The target is a Cyanovirin-N domain-containing protein from the fungal family Teratosphaeriaceae, and the sequence used here may be just one domain of it. The site is a mostly helical surface that mixes exposed nonpolar side chains with polar and acidic ones.

Target sequence: MHFTTPTLLLALAATLNASAIPSFTTILPPSALLAADYPNAVHCGQKNPAVNMAIDNFCNRENGHGQLANNLTIGTPWARNGVTHDGFRVSITGPNCPGNSRWVPAEYCNAQFHYLCAVRGGPMGAGEMEFGASGCQEWKIERL

The starting design is a 69-residue minibinder: QMTEEEKEKARKYYYWMKKQLKRQYKKLKNNKEKFKEFLKHMLAGIPPEAFEKMLSLRREYEALLRKVR

Predicted structure:
């Protein structure tokens, strides 16, 4: 009995091209994401409510006095460790961000994560993308 | 017909929407136009074949939209 290795399968595998995969080089302006936040929040929630809960808990935290915090600062334990809900974690890192690119107002936090989940993320809303000066902020929605 | 997994996903989405309603009402009580915009988008997100609690939430949003004017 003779077995022959099909060379044609190797050639077909070599012709697969990753250049058609969407990239993170296209960045929408943050103000456009604010205007689209409510529909993106709805689409993210329809895609995966667990991600929407993680975003909500991360971006709309309360301070020690029951008041919503106005922003978060990249480089703090809160931003780096993130918030987990039902096996999904949201976080923002950016060790090389200059000072003004470390501050994220709560409405941008919500809008940019909802966009990532709804538009750029996979079927469960997981994904990552860059924001901030020169893309220095790394925003992540991770399945754990 | 919904699977148990789809029912659980609908319950989680319902919980999230209830939480958003409470928070946005507090946050936007002095910005009626933005609160109306929030309500309109949330209503559009509730599918007609939704779980009974989701339909009740849709009616609650519709009532709030009329009240905010």
């Amino acid at each position: 009995m003779h077995f022959t290795t099909p060379t044609l399968l190797l050639a077909l595998a070599a012709t697969l091209n990753a250049s058609a995969i969407p990239s993170f080089t296209t960045i929408l302006p943050p103000s456009a994401l604010l205007a689209a936040d409510y529909p993106n929040a709805v689409h993210c929630g329809q895609k995966n409510p667990a991600v929407n809960m993680a975003i909500d808990n991360f971006c709309n935290r309360e301070n020690g006095h029951g008041q919503l915090a106005n922003n978060l600062t990249i480089g703090t334990p809160w931003a780096r460790n993130g918030v987990t809900h039902d096996g999904f974690r949201v976080s923002i890192t950016g060790p090389n961000c200059p000072g003004n690119s470390r501050w994220v107002p709560a409405e941008y936090c919500n809008a940019q994560f909802h966009y990532l989940c709804a538009v750029r993320g996979g079927p469960m809303g997981a994904g990552e993308m860059e924001f901030g000066a020169s893309g220095c902020q790394e925003w992540k929605i991770e399945r754990l | 017909q919904m699977t148990e997994e789809e029912k659980e996903k609908a319950r989680k989405y319902y919980y999230w929407m209830k939480k958003q309603l409470k928070r946005q009402y507090k946050k936007l009580k002095n910005n009626k136009e933005k609160f109306k915009e929030f309500l309109k988008h949330m209503l559009a997100g509730i599918p007609p074949e939704a779980f009974e609690k989701m339909l009740s939430l849709r009616r609650e949003y519709e009532a709030l939209l009329r009240k905010v004017r």

Every structure here is predicted, and every binding outcome is computed from those structures rather than measured.

The binder meets the target with two helices. Helix 1 runs past the target's P49, M53 and D56, while helix 2 lies against the target's Y38, P39 and V42. The starting design is our current lead, and each mutant is built from, and compared with, whichever design holds that place.

We begin with F38->L in helix 2, where the binder's phenylalanine rests against the target's Y38 (the shared number is a coincidence). This substitution is expected to weaken binding greatly. The mutant cannot be placed reliably on the target. Leucine is still hydrophobic, so the loss suggests that the size or flat face of the ring matters beside the tyrosine.

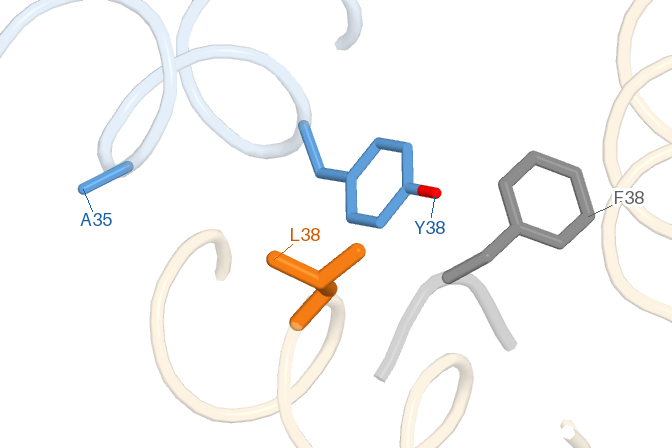
F38->L is overlaid on the earlier pose near target A35 and Y38, with the old side chain gray, the new one orange and target residues blue. Dashes in these pictures mark polar contacts in a single prediction; a bond that most other predictions lack is treated as absent in the text.

The next mutant combines K12->M, E37->Y and F38->L. Binder K12 touches target P49 and forms a salt bridge with target D86, while E37 and F38 both contact target Y38. The resulting complex is likely far looser than with the current lead. No dependable binding mode emerges. Since F38->L is damaging by itself, we learn little about its two companions.

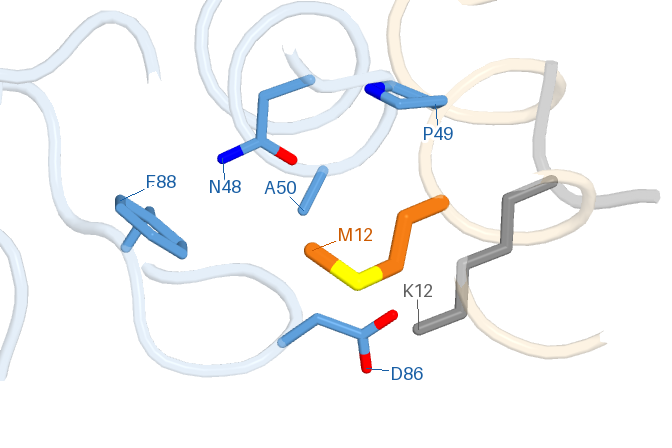
K12->M is overlaid on the earlier pose near target P49, A50 and D86.

Now take K12->R alone, which keeps a positive charge beside the target's P49 and D86. The change sharply decreases the binder's predicted affinity. Its placement becomes uncertain, leaving no contacts to explain why. Preserving charge evidently does not guarantee preserving the modelled interface.

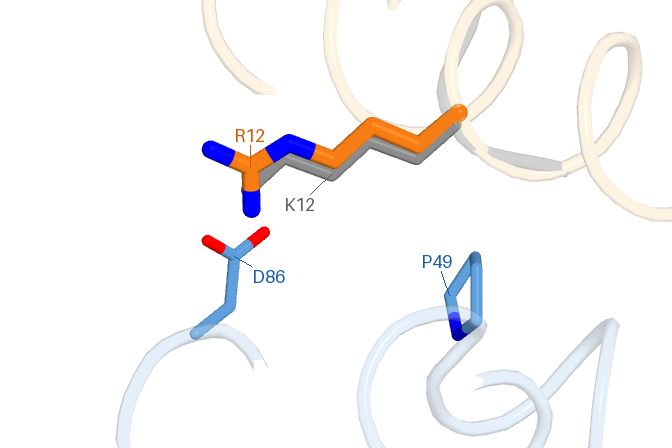
K12->R is overlaid on the earlier pose beside target P49 and D86.

Y13->V replaces a helix 1 ring that lies over the target's G45 and P49. It is expected to weaken binding severely, and no convincing complex is found. Glycine leaves a shallow patch on a helix that a ring can cover, and the short, branched valine probably cannot reach across it.

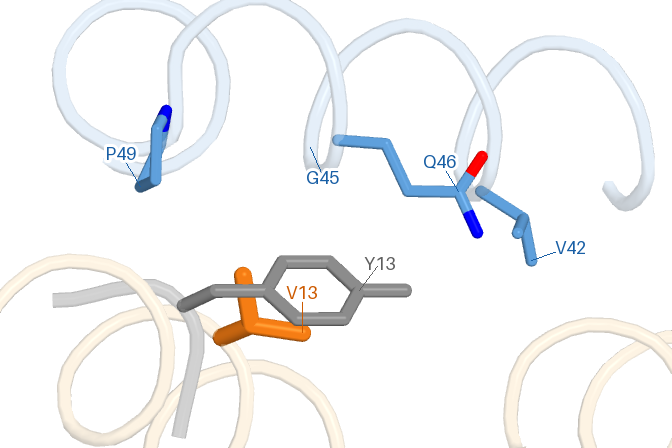
Y13->V is shown with target V42, G45, Q46 and P49.

Another helix 1 mutant carries E8->K, K12->L and Y13->F. Binder E8 has no stable partner, K12 meets target P49 and D86, and Y13 covers target G45 and P49. This complex is likely tighter than with the current lead, so all three substitutions are carried forward.

L12 gives up the salt bridge and settles against target P49, A50 and M53. F13 keeps the tyrosine's contacts and adds target Q46, while K8 makes no lasting contact. Elsewhere, binder K9 loses its hydrogen bond to the backbone of target Q46, and binder M42 eases away from target V42. Better nonpolar coverage around P49 plausibly outweighs these losses, although no single substitution can take the credit.

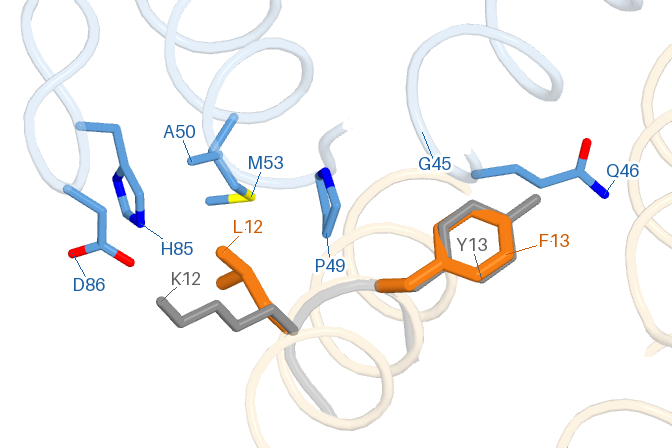
Y13->F and K12->L are shown with target G45, Q46, P49, A50, M53 and D86.

From this new lead come K8->E, L28->F and L43->I. Binder L28 only grazes target Y38, and the other two residues have no steady partner. Together the changes greatly decrease predicted affinity, and the binder has no well-defined position on the target. Altered packing between its own helices is one possibility, but the contacts do not explain the result.

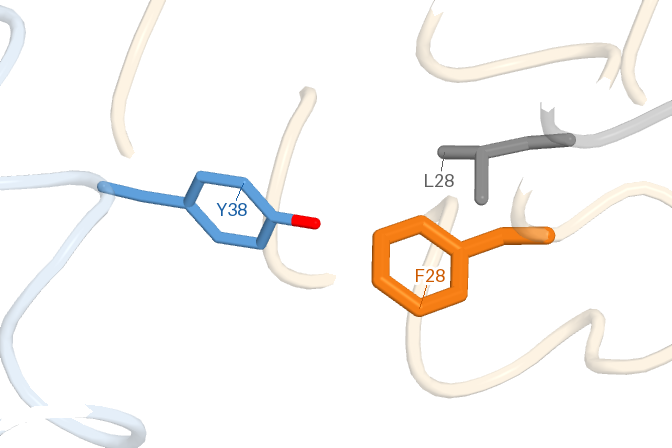
L28->F is shown near target Y38.

Consider F13->L, K27->R and F38->W. Binder F13 covers target G45, Q46 and P49, K27 has no regular contact, and F38 leans on target Y38. The set is expected to weaken binding substantially. L13 retains only target G45, and binder L12 and Y15 both lose contact with target M53. W38 still meets the tyrosine, while R27 just brushes target N60 and E107. Thinner packing along helix 1 is a reasonable explanation, in line with the valine result at position 13.

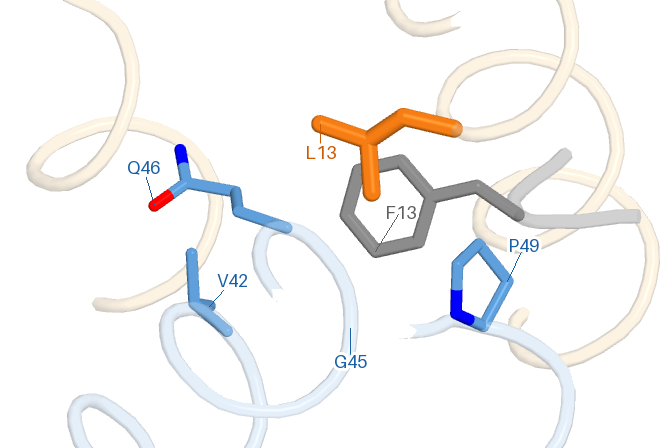
F13->L is shown with target V42, G45, Q46 and P49.

Q20->S, K27->S and F38->R alter a hydrogen-bond partner of target D56, an unengaged lysine and the ring against target Y38, respectively. The complex is likely much looser than with the current lead, and its geometry is unresolved. Serine may be too short to reach the aspartate, and arginine may be a poor stand-in for a nonpolar ring, but these effects cannot be separated.

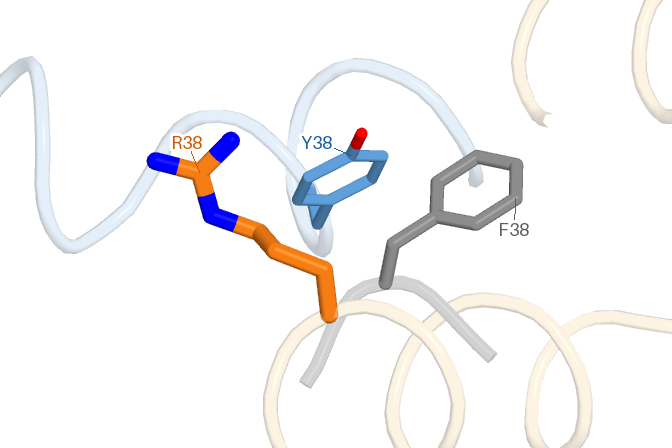
F38->R is shown beside target Y38.

E49->N changes a binder loop residue that makes no consistent contact with the target. The change increases predicted affinity, and this mutant becomes the current lead. N49 makes no consistent contact either, so direct interactions do not account for the gain. Removing a negative charge might alter the loop's preferred shape or the long-range electrostatics.

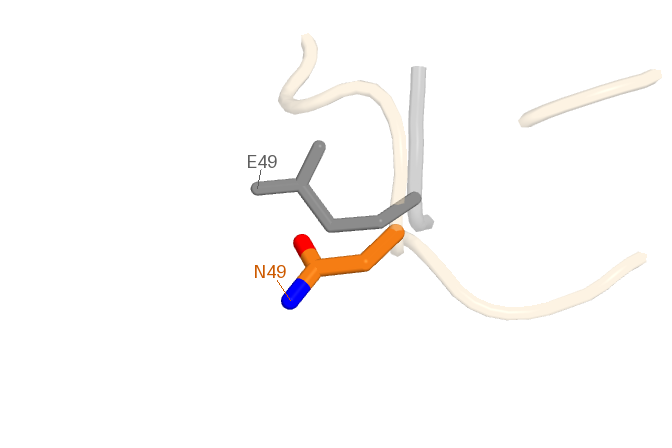
E49->N is shown with no target residue close enough to draw.

Next come W16->F, Q24->L, L28->M and H41->S. Binder W16 sits against target A41, N52 and M53. Q24 hydrogen-bonds to target Y38, L28 skims that tyrosine, and H41 contacts both it and target P39. These substitutions are expected to weaken binding greatly. No reliable arrangement is found, perhaps because shrinking the side chains at 16 and 41 takes contact surface from both helices at once.

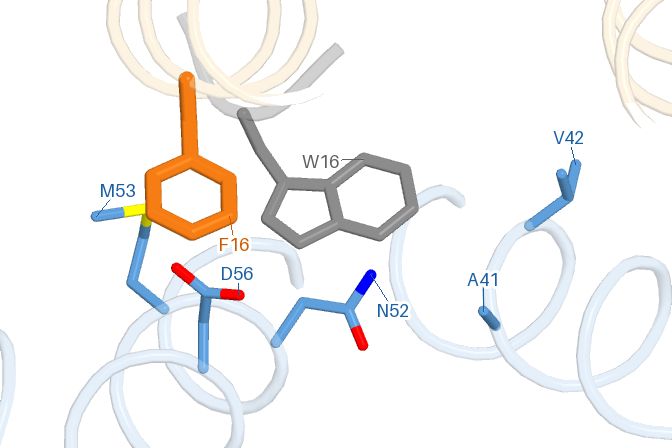
W16->F is overlaid on the earlier pose among target A41, V42, N52, M53 and D56.

A different set is L12->R, L28->V, H41->T and M42->Y. Binder L12 contacts target P49, A50 and M53, and H41 contacts target Y38 and P39. L28 and M42 lightly touch target Y38 and V42, respectively. The complex is likely about as tight as with the current lead, which stays in place.

R12 lies against target P49 and forms a salt bridge with target D86. T41 keeps the histidine's partners, V28 remains marginal, and Y42 presses on target Y38 and V42. Binder K9 regains its bond to the backbone of target Q46, while K19 and Q24 add packing against target D56 and Y38, respectively. Gains and losses may cancel. Arginine at 12 fared badly in the starting design, so its effect appears to depend on the surrounding sequence.

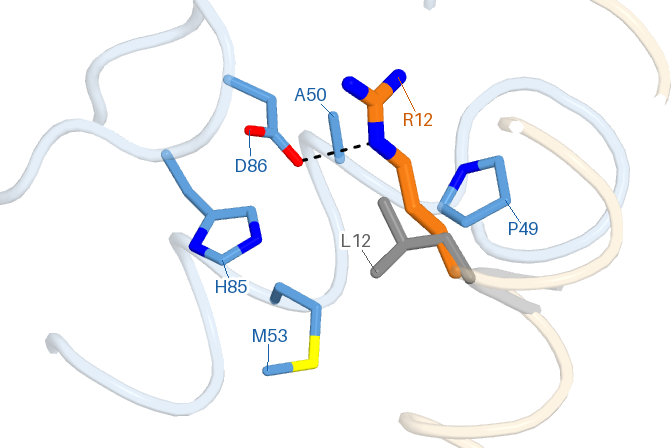
L12->R is shown with target P49, A50, M53, H85 and D86.

L12->F, F13->W, Y15->W and E37->W each introduce a larger, aromatic side chain. Binder L12 and F13 flank target P49, Y15 touches target M53, and E37 touches target Y38. The changes markedly decrease predicted affinity. F12 reaches target H85 and D86 but leaves M53, W13 trades target Q46 for V42, and W37 stays on target Y38. W15 has no stable partner, and binder G45 loses its backbone hydrogen bond to target Q46. The added bulk may keep the helices from seating closely.

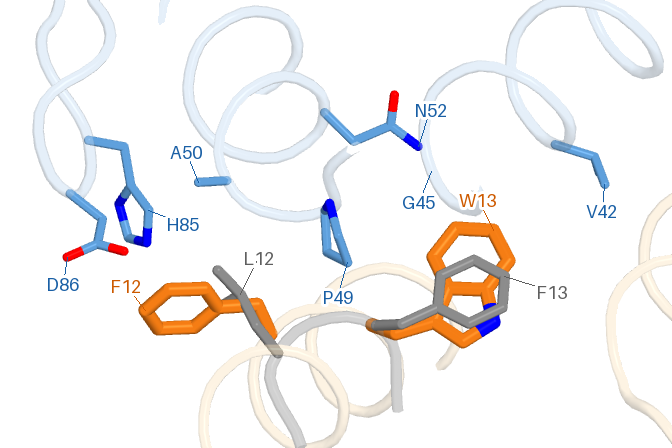
L12->F and F13->W are shown with target V42, G45, P49, A50, H85 and D86.

With E4->P, Q24->E and A50->G, the only engaged binder residue affected is Q24, which hydrogen-bonds to target Y38. The combination is expected to leave binding essentially as is, and it is not kept. E24 preserves the hydrogen bond, P4 and G50 stay out of the interface, and binder K9 recovers its bond to the backbone of target Q46. Either glutamine or glutamate can accept a bond from a tyrosine hydroxyl, which may explain the tolerance.

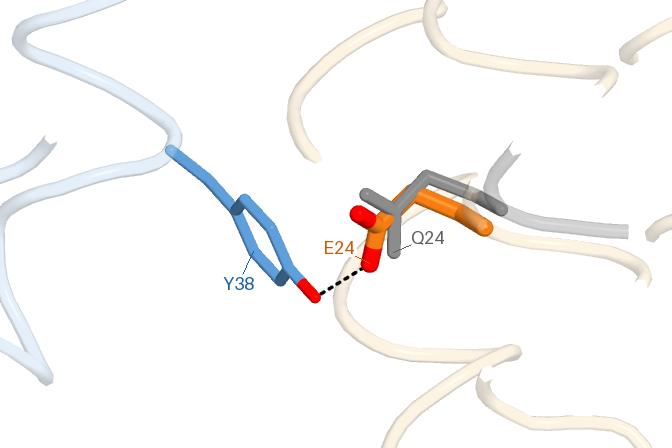
Q24->E is shown beside target Y38.

Now try W16->L, Q20->H, Q24->W and F38->V. Binder W16 spans target A41, N52 and M53, Q20 bonds to target D56, and Q24 and F38 both engage target Y38. The complex is likely far looser than with the current lead, with no trustworthy pose. Replacing two contacting rings with smaller aliphatic groups is a plausible cause, though the glutamine substitutions may contribute.

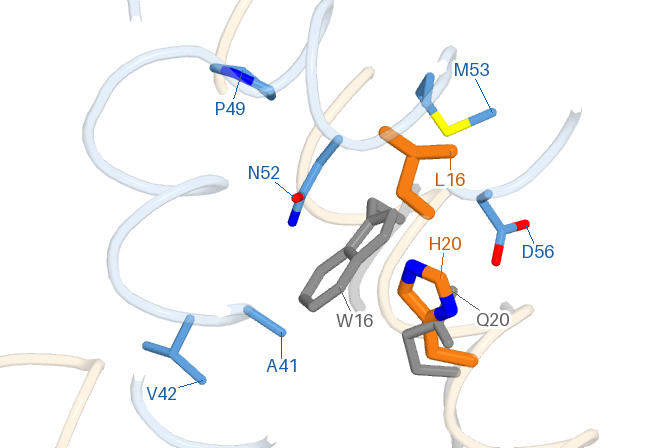
W16->L and Q20->H are overlaid on the earlier pose near target A41, N52, M53 and D56.

The following mutant bears L12->Y, K19->S and G45->L. Binder L12 covers target P49, A50 and M53. K19 forms a salt bridge with target D56 and a hydrogen bond with target N57, and the backbone of binder G45 bonds to target Q46. These changes steeply decrease predicted affinity and leave the binding mode uncertain. Serine cannot supply the salt bridge, and the two larger side chains could crowd the interface.

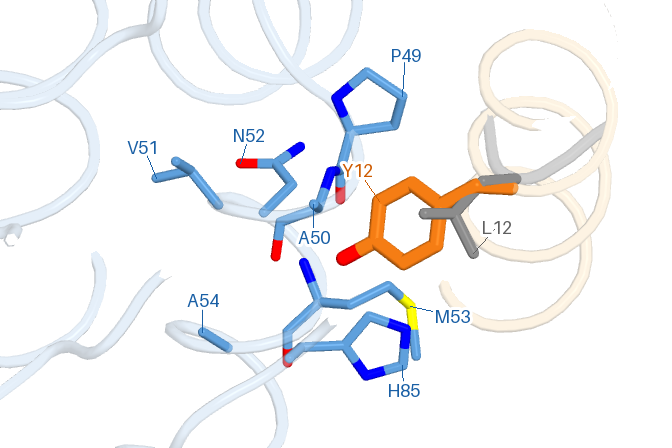
L12->Y is overlaid on the earlier pose near target P49, A50, M53 and H85.

Turn to K8->N, W16->S, K34->L and H41->I. In the current lead, K8 grazes target D86, W16 rests on target A41, N52 and M53, K34 meets target Y38, and H41 meets target Y38 and P39. The substitutions are expected to weaken binding drastically, and the mutant finds no clear seat. Losing the tryptophan is a natural suspect, since each mutant lacking it fares badly, but it is never changed alone.

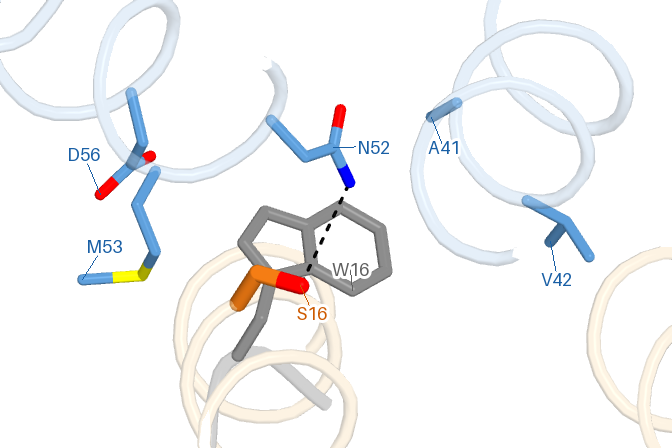
W16->S is shown with target A41, V42, N52, M53 and D56.

R11->H and Y25->R in binder helix 1 are joined by P47->E and F51->S in the loop. None of the original residues holds a steady contact with the target. The complex is likely tighter than with the current lead, so all four are kept. The new residues make no steady contacts either, and binder Q24 even loses its hydrogen bond to target Y38. The contacts leave this gain unexplained, though an effect on the binder's own conformation is possible.

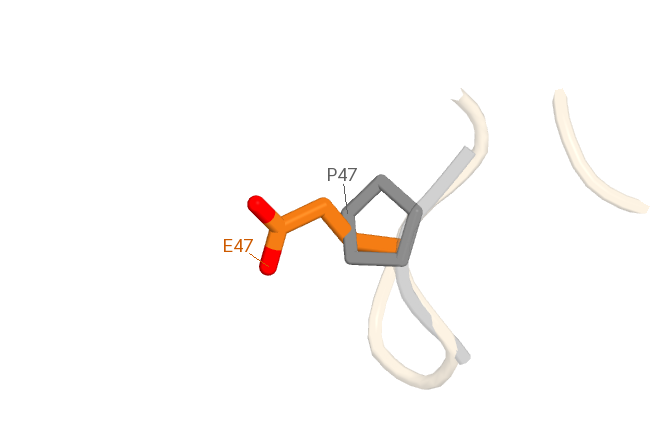
P47->E is shown with no target residue near enough to draw.

That mutant is the best design overall, and it is predicted to bind far better than the start. It carries E8->K, R11->H, K12->L, Y13->F, Y25->R, P47->E, E49->N and F51->S.

Final sequence: QMTEEEKKKAHLFYYWMKKQLKRQRKKLKNNKEKFKEFLKHMLAGIEPNASEKMLSLRREYEALLRKVR

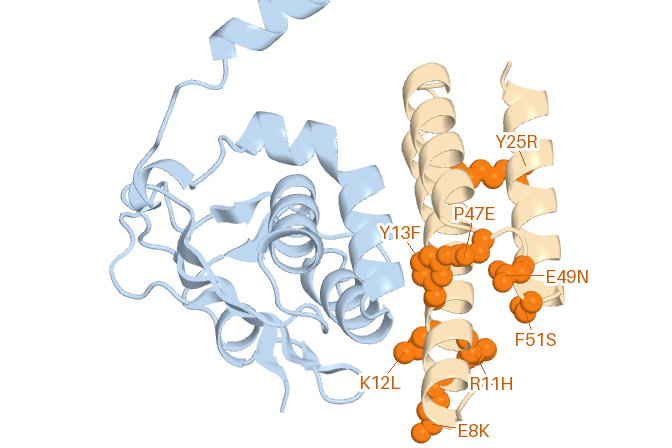
The whole final complex is shown with the target pale blue, the binder pale orange and the side chains that differ from the start as orange spheres.

Against this target, the predictions favor a helix 1 with a closely fitted nonpolar face: leucine at 12 against target P49 and A50, a phenyl ring at 13 over target G45, Q46 and P49, and Y15 and W16 around target M53. Further along, they favor keeping long polar side chains, with binder K19 and R23 forming salt bridges to target D56 and Q20 hydrogen-bonding to it, although none of these three is tested alone. On helix 2, binder K34, E37, F38 and H41 surround target Y38, with the clearest evidence supporting phenylalanine at 38, and the backbone of binder G45 bonds to target Q46.

The predictions disfavor smaller aliphatic residues at binder positions 13 and 38, combinations that shrink W16 or remove the partners of target D56, and enlarging several interface residues at once. Binder positions 24 and 41 tolerate some polar alternatives, and a positive charge at 12 depends on context. They also favor exploring the binder loop around positions 47 to 51, where substitutions accompany computed gains without any steady contact with the target.